The target is the exosome complex component CSL4 C-terminal domain-containing protein from Lyophyllaceae, and the starting design is a 63-residue minibinder.

Target: MTSTIPVIAQTLTIYRVRPSPPAPDSVVLGSVTRLSPLQALLSISVVDGVPLPPGEEFTGVIRTQDVRATEKDRVKIADCFRGGDVVRGVVISLGDARSYFVTTARNDLGVIFATSEAGATMEPVSWQEMRCPKTGKIEKRKCAKPENL

Starting design: GLSISEIIQEYVKREKIDEAIEKIRKQNPKAKEVKVLGAKFKQYPDEDGDVGFEVTVAYKLIN

Modelled complex:
């Protein structure tokens, strides 16, 4: 007779859903494609946990006032995002066609993945800094706090 | 390494696995702990381009 606690294997179908455009309050994932002093552009490829078909990405626009909740007038976009970063954000509102304003002004929003100048995946060391494990060098980012792990 | 697309897909996978584990925890409110031993994830399109997610979780209930 076994005295051990049994292992259970359970299969769940989480959902079947049609990919849809972003809407206010949608949680989005995207990569940073372009920076300017006033904003960062995202290529949005996941909306509310559902991947979009290839080639059907939307544009997200993160304005300086939407990067963080505090000290909004001191935000420098280049200290928060770099091209190729993967960002989690929330849609505020519709912009132009296929374009949406996105906020990262919550602790769980911001950069979730970034590659260092040396080509290594960085690790967050604070909400505003990431470290290259290869060189030890620090780069500034607006980091997302991991809430789902 | 992984492309940006592959990185994003890993985040989708993690999110769906976490959702499945939360459902299992809700199904077992009397357990002191749900000890997860592993998970398998499958994403597939179906007719008309809808997206389906299947997660299989192996776990123990600790009382």
């Amino acid at each position: 007779m076994t005295s051990t606690i049994p292992v259970i294997a359970q299969t769940l179908t989480i959902y079947r859903v049609r990919p849809s455009p972003p809407a206010p309050d949608s949680v989005v994932l995207g990569s940073v494609t372009r920076l300017s002093p006033l904003q960062a552009l995202l290529s949005i490829s996941v909306v509310d946990g559902v991947p979009l078909p290839p080639g059907e990405e939307f544009t997200g626009v993160i304005r300086t006032q939407d990067v963080r909740a505090t000290e909004k007038d001191r935000v420098k976009i280049a200290d928060c995002f770099r091209g190729g970063d993967v960002v989690r954000g929330v849609v505020i509102s519709l912009g132009d066609a296929r374009s949406y304003f996105v906020t990262t002004a919550r602790n769980d929003l911001g950069v979730i993945f970034a590659t260092s100048e040396a080509g290594a995946t960085m690790e967050p060391v604070s909400w505003q800094e990431m470290r290259c494990p290869k060189t030890g060098k620090i780069e500034k980012r607006k980091c997302a706090k991991p809430e789902n792990l | 390494g992984l492309s940006i697309s592959e990185i994003i897909q890993e985040y989708v996978k993690r999110e769906k696995i976490d959702e499945a584990i939360e459902k299992i925890r809700k199904q077992n409110p009397k357990a002191k702990e749900v000890k997860v031993l592993g998970a398998k994830f499958k994403q597939y399109p179906d007719e008309d381009g809808d997206v389906g997610f299947e997660v299989t979780v192996a776990y123990k209930l600790i009382n």

The binder's second strand pairs backbone to backbone with the target between Ile8 and Tyr15, while its first helix lies against target Val46, Pro51, Val86, Ile112 and Phe113. All structures and outcomes here are computed, with no experiment to confirm them.

Each variant is compared with the parent sequence, the best design so far, and its substitutions carry forward only if it does better.

## Variant 1

Problem: Do L37W, D50E, V57Q and Y59K make the binder stickier to the target?

Solution: No, it is predicted to be far less sticky. In the parent, binder Leu37 on the first strand touches target Val7, and loop residue Asp50 forms a salt bridge with target Arg18. Binder Val57 and Tyr59 belong to the pairing strand. The variant has no reliable placement, so the cause stays open.

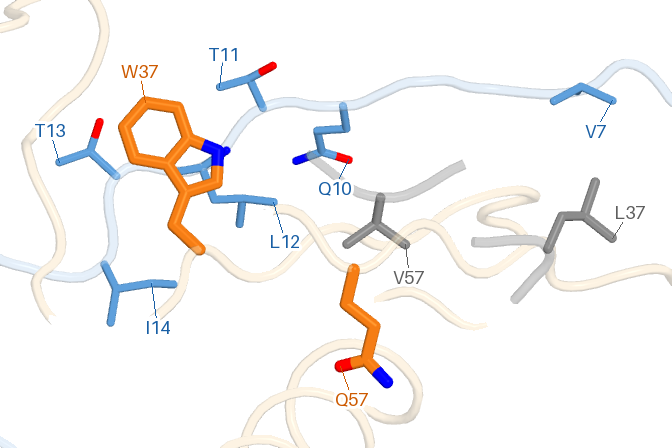
L37W and V57Q on the parent's pose near target Val7 and Gln10 to Ile14, with old side chains gray, new ones orange and target residues blue. Each close-up shows one of several predicted models, with close polar atoms joined by dashes; a bond that most other predictions lack is treated as absent in the text.

## Variant 2

Problem: For binding, is the T56Y, K60V variant an upgrade or a downgrade?

Solution: A large predicted downgrade. On the pairing strand, binder Thr56 hydrogen-bonds to target Thr11, and Lys60 rests against target Ile5 and Val7. Tyrosine may be too long to replace threonine's bond, but the variant's pose is too uncertain to tell.

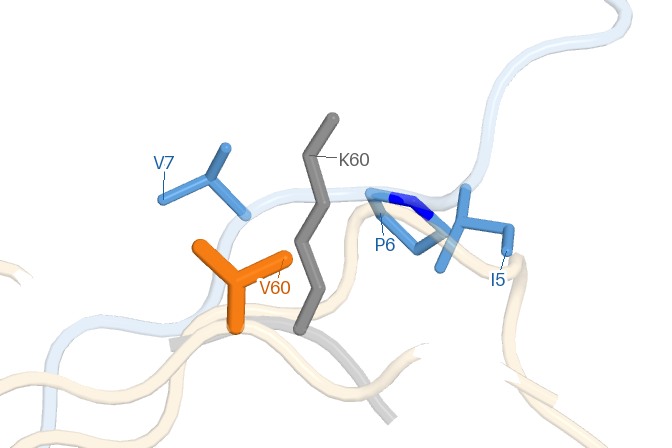
K60V, overlaid on the parent's pose, beside target Ile5, Pro6 and Val7.

## Variant 3

Problem: Would I4E, I8Y, G49I and Y59E leave the binder binding any differently from the parent sequence?

Solution: Yes, far more weakly in the prediction, with no dependable pose. Binder Ile4, just before the helix, and Ile8, within it, cover target Ser31, Gly84 and Val86. Binder loop residue Gly49 grazes target Pro19, and Tyr59 lies against target Ile8. Charged glutamates plausibly suit these largely nonpolar contacts poorly.

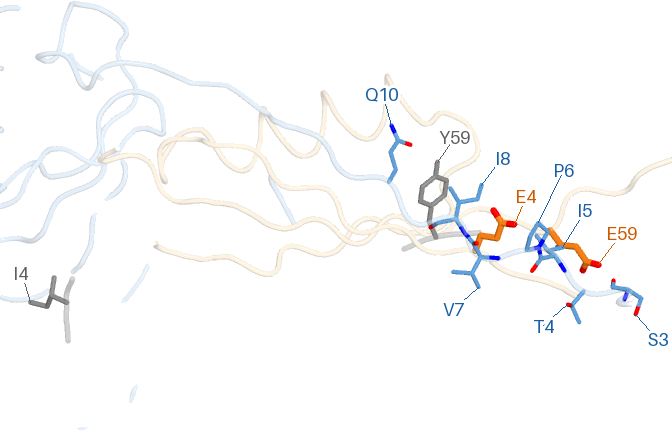
Y59E and I4E on the parent's pose, with target Ser3 to Ile8 and Gln10.

## Variant 4

Problem: If we make D48N, D50Y, F53Y and Y59N, do we lose affinity?

Solution: Yes, predicted affinity falls. In the binder's loop, Asn48 still only brushes target Arg18, and uncharged Tyr50 gives up the salt bridge to it. On the strand, Tyr53 loses phenylalanine's contact with target Pro51, and Asn59 loses tyrosine's with target Ile8. The helix also leaves target Leu12. Any of these losses could contribute.

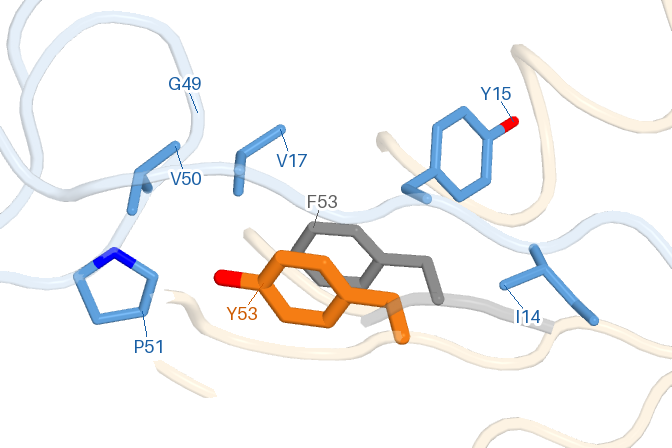
F53Y among target Ile14, Tyr15, Val17 and Gly49 to Pro51.

## Variant 5

Problem: Could Y11F and K40E cost the binder some of its grip?

Solution: No, the modelled grip stays about as before. Without its hydroxyl, helix residue 11 cannot hydrogen-bond to the backbone of target Ile112, but the ring now touches both Ile112 and Phe113, which may compensate. Binder position 40, on the first strand, makes no lasting contact either way.

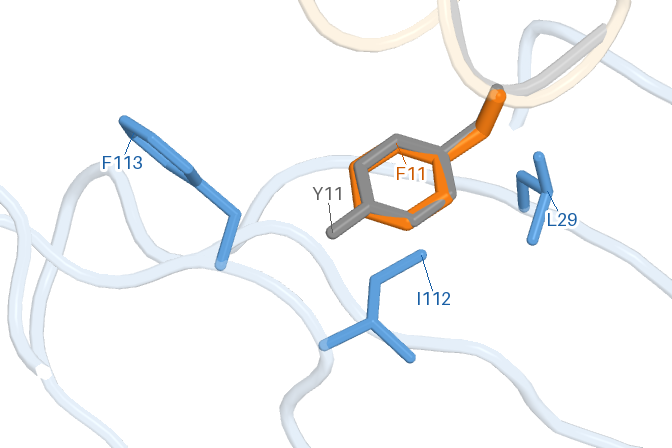
Y11F beside target Leu29, Ile112 and Phe113.

## Variant 6

Problem: Do V12Q and Q43E make the binder stickier?

Solution: No, less sticky by prediction, and its position becomes uncertain. Binder Val12 on the helix sits against target Val46 and Pro51, a greasy patch that probably disfavors polar glutamine. Binder Gln43, on the first strand, only skims that proline.

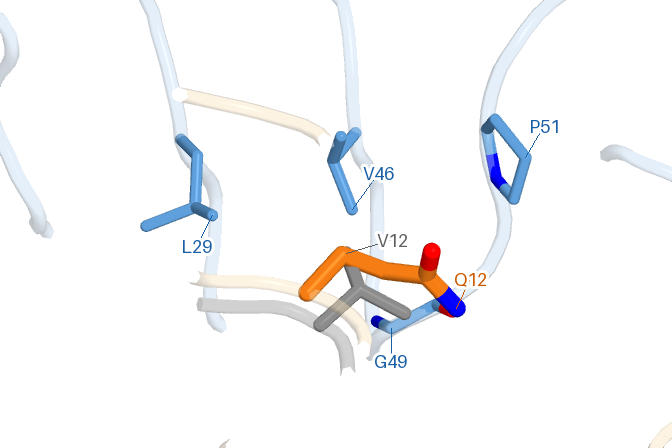
V12Q near target Leu29, Val46, Gly49 and Pro51.

## Variant 7

Problem: Is the V12A, E54L variant an upgrade or a downgrade for binding?

Solution: A predicted downgrade, again without a trustworthy pose. Alanine offers less surface to target Val46 and Pro51, while binder Glu54 on the pairing strand hardly reaches target Leu12 and Thr13. Together with variant 6, this suggests position 12 needs nonpolar bulk, though neither variant changes it alone.

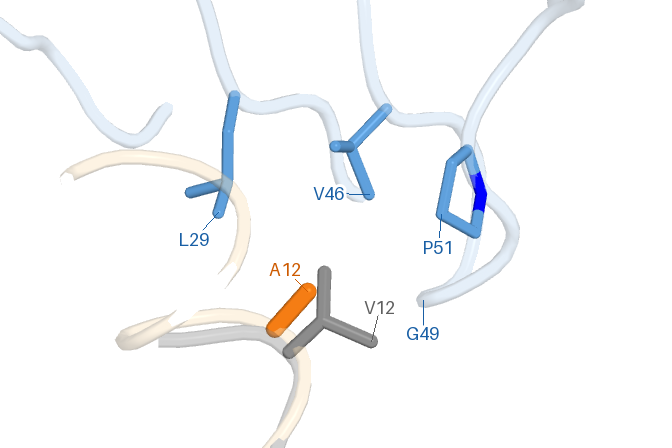
V12A with target Leu29, Val46, Gly49 and Pro51.

## Variant 8

Problem: Would I4V, I8M, Y11F and V55E change how the binder binds?

Solution: No, its computed strength is essentially the same. Flexible Met8 extends the helix's contact from target Val86 to Leu29, Gly30 and Val46, and Phe11 again adds target Phe113. Strand residue Glu55 pairs with target Thr13 instead of Leu12 and hydrogen-bonds to target Tyr15. However, binder Val4 loses target Gly84, and binder Val12 loses target Pro51. Gains and losses seem to cancel.

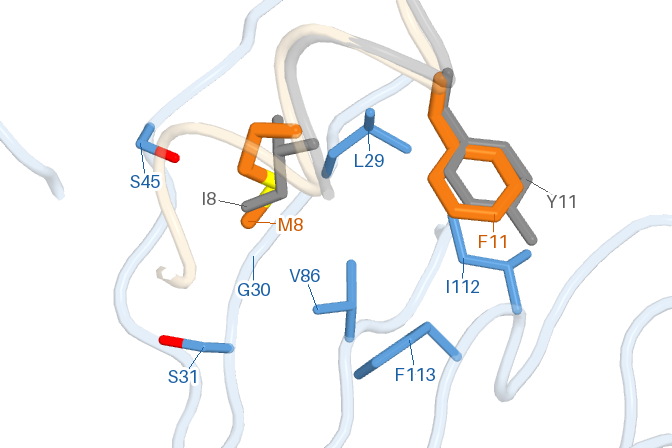
I8M and Y11F with target Leu29 to Ser31, Ser45, Val86, Ile112 and Phe113.

## Variant 9

Problem: If we make L2F, I7P, K16M and V55L, do we lose affinity?

Solution: No, predicted affinity rises greatly, and this becomes the parent sequence. The binder shifts, its strand sliding by two residues: Leu55 pairs with and leans on target Ile14, whereas Val55 pairs with target Leu12.

On the helix, Met16 trades lysine's hydrogen bonds to target Tyr15 and Gly49 for packing along target Ile14, Tyr15 and Arg16. An uncharged chain plausibly sits better beside that isoleucine and positive arginine. Binder Pro7 keeps the contact with target Phe113, and Phe2, near the N-terminus, just reaches target Pro54. Binder Ile4 moves onto target Ser45 and Pro51. The credit belongs to the set as a whole.

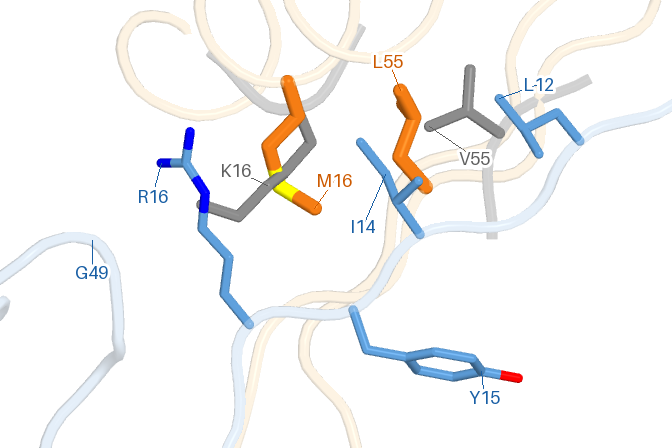
K16M and V55L with target Leu12, Ile14, Tyr15, Arg16 and Gly49.

## Variant 10

Problem: Could S5Q and A20V cost the binder some grip?

Solution: Yes, the predicted grip loosens sharply, leaving no convincing pose. Binder Ser5, before the helix, grazes target Ser31 and Val86, and Ala20, within it, grazes target Leu12 and Ile14. Such light contacts explain little, although larger side chains may lack room.

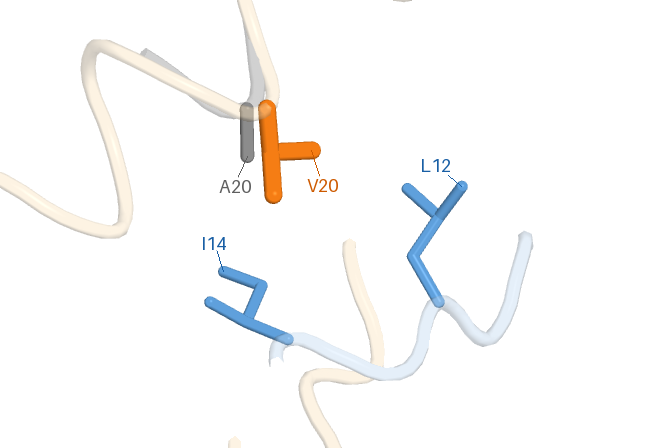
A20V next to target Leu12 and Ile14.

## Variant 11

Problem: Do F2L and E19R make the binder stickier?

Solution: No, far less sticky in the model, which finds no settled pose. Binder Phe2 has only slight contact with target Pro54, but helix residue Glu19 lies on target Ile14 and forms a salt bridge with target Arg16. Replacing that attraction with like charges is the likelier cause.

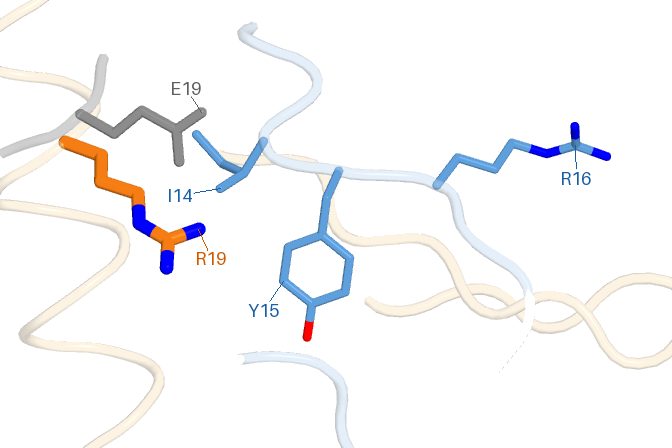
E19R beside target Ile14, Tyr15 and Arg16.

## Variant 12

Problem: Is the Y44F, V51A variant an upgrade or a downgrade for binding?

Solution: A predicted upgrade, and the new parent sequence. Both sites lie in the loop between the binder's strands. Phe44 settles on target Val17, where tyrosine has no steady contact. Smaller Ala51 gives up target Pro19 but keeps target Pro51 and Pro53, and binder Phe53 gains contact with target Arg16. Dropping a hydroxyl and some bulk may help the loop fit this nonpolar surface.

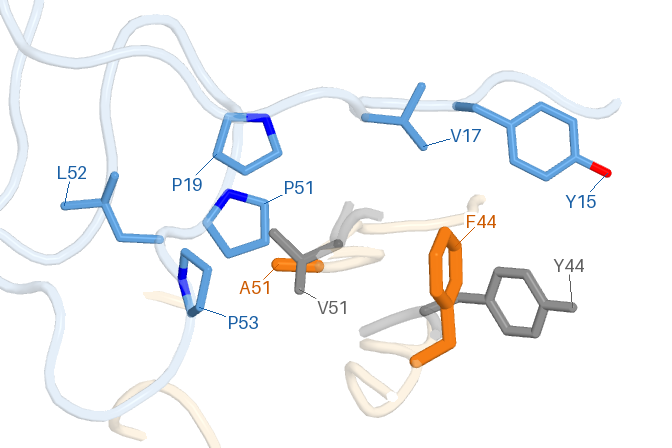
V51A and Y44F near target Tyr15, Val17, Pro19 and Pro51 to Pro53.

## Variant 13

Problem: Would F44S and V57F leave the binder binding any differently?

Solution: Yes, it is expected to bind far more weakly. Small, polar Ser44 loses target Val17, while Phe57 keeps its backbone bond to target Leu12. Binder Met16 and Glu54 also lose interactions with target Tyr15. The result fits a need for a nonpolar ring at 44, but bulk at 57 could matter too.

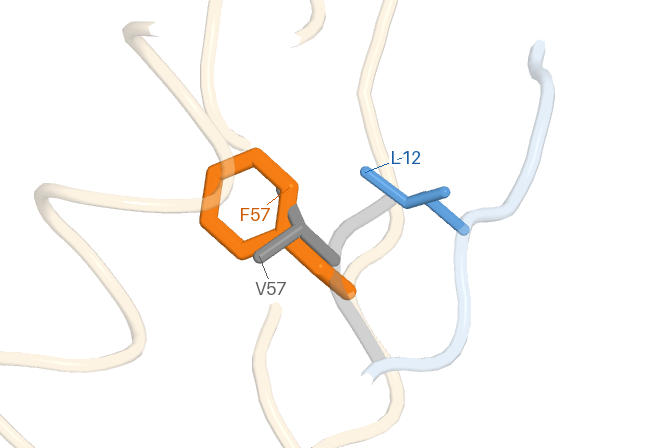
V57F beside target Leu12.

## Variant 14

Problem: If we make F2Y, A20L, E54K and L55I, do we lose affinity?

Solution: Yes, predicted affinity falls steeply despite new contacts. Binder Tyr2 hydrogen-bonds to the backbone of target Leu52, Leu20 presses on target Leu12 and Ile14, and Ile55 keeps leucine's pairing. But Lys54 lacks glutamate's hydrogen bond to target Tyr15, binder Met16 loses that tyrosine, and binder Phe53 loses packing against target Arg16. As in variant 10, enlarging position 20 may crowd the interface.

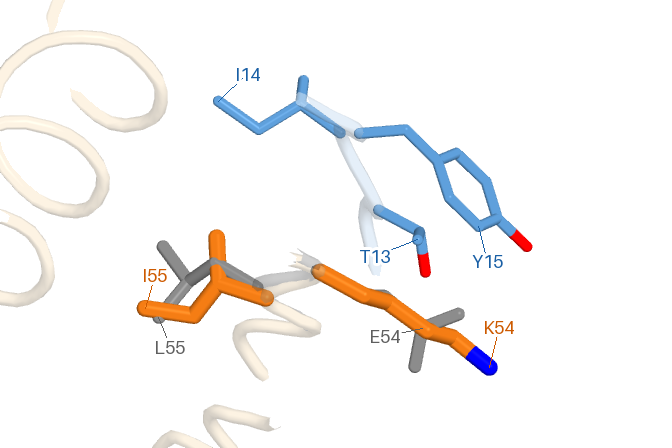
E54K and L55I along target Thr13, Ile14 and Tyr15.

## Variant 15

Problem: Could Q9R and A58T cost the binder some grip?

Solution: No, the predicted grip stays about the same. Helix position 9 has no regular target partner before or after. On the strand, Thr58 only brushes target Ala9 to Thr11, much as alanine does. Both sites appear peripheral.

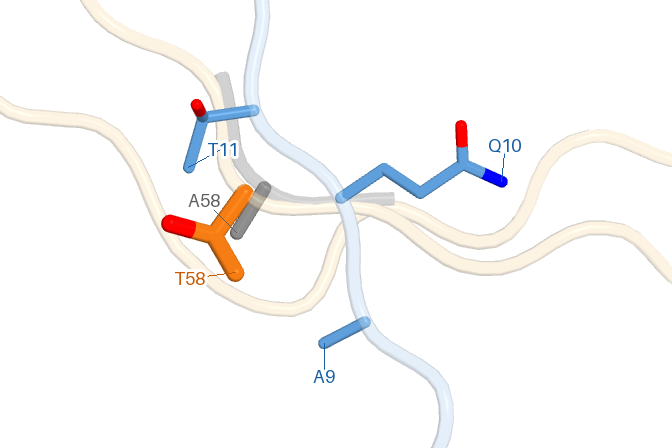
A58T near target Ala9, Gln10 and Thr11.

## Variant 16

Problem: Do M16K, K23I, L55V and Y59F make the binder stickier?

Solution: No, it is predicted to be far less sticky. The strand slides back to its starting alignment, with binder Val55 opposite target Leu12 and Phe59 opposite target Ile8. On the helix, Lys16 leaves the target's Ile14 to Arg16 stretch for Gly49, and Ile23 loses most of lysine's contact with target Leu12 and Ile14. This mirrors variant 9, suggesting that positions 16 and 55 help set the alignment.

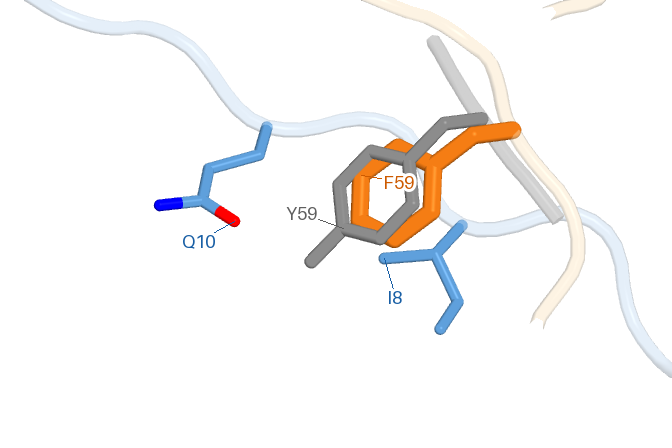
Y59F with target Ile8 and Gln10, the old binder overlaid on the new pose.

## What the target wants

Variant 12 is the best overall, combining L2F, I7P, K16M, Y44F, V51A and V55L. It is predicted to bind far better than the starting design, with a confidently modelled interface.

Final design: GFSISEPIQEYVKREMIDEAIEKIRKQNPKAKEVKVLGAKFKQFPDEDGDAGFELTVAYKLIN

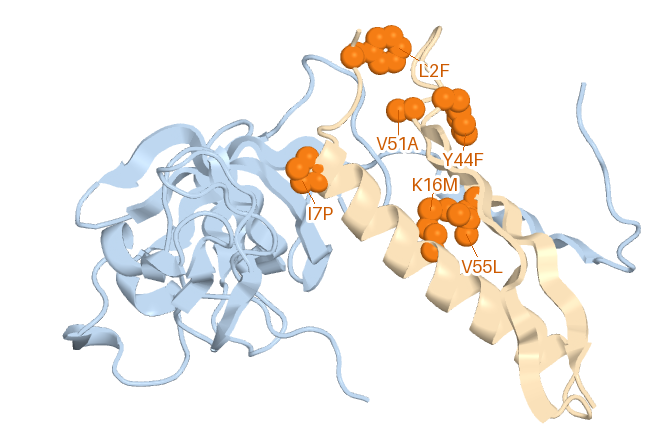
The final complex, with the target pale blue, the binder pale orange and side chains that differ from the start as orange spheres.

The predictions favor a binder strand whose residues 53, 55, 57 and 59 pair with target Arg16, Ile14, Leu12 and Gln10. Hydrophobic Met16 and Leu55 accompany this alignment, both covering target Ile14. Nonpolar binder residues Ile4, Ile8, Phe44, Ala51 and Phe53 cover the surface around target Val17, Val46, Pro51 and Val86, while Pro7 and Tyr11 meet target Phe113 and Ile112. The favored polar partners are binder Glu19 for target Arg16 and Glu54 for target Tyr15.

The predictions argue against positive charge at binder positions 16, 19 and 54, larger side chains at 20, a small polar residue at 44 and, in the starting pose, a smaller or polar residue at 12. Because every variant combines substitutions, each of these preferences remains an inference.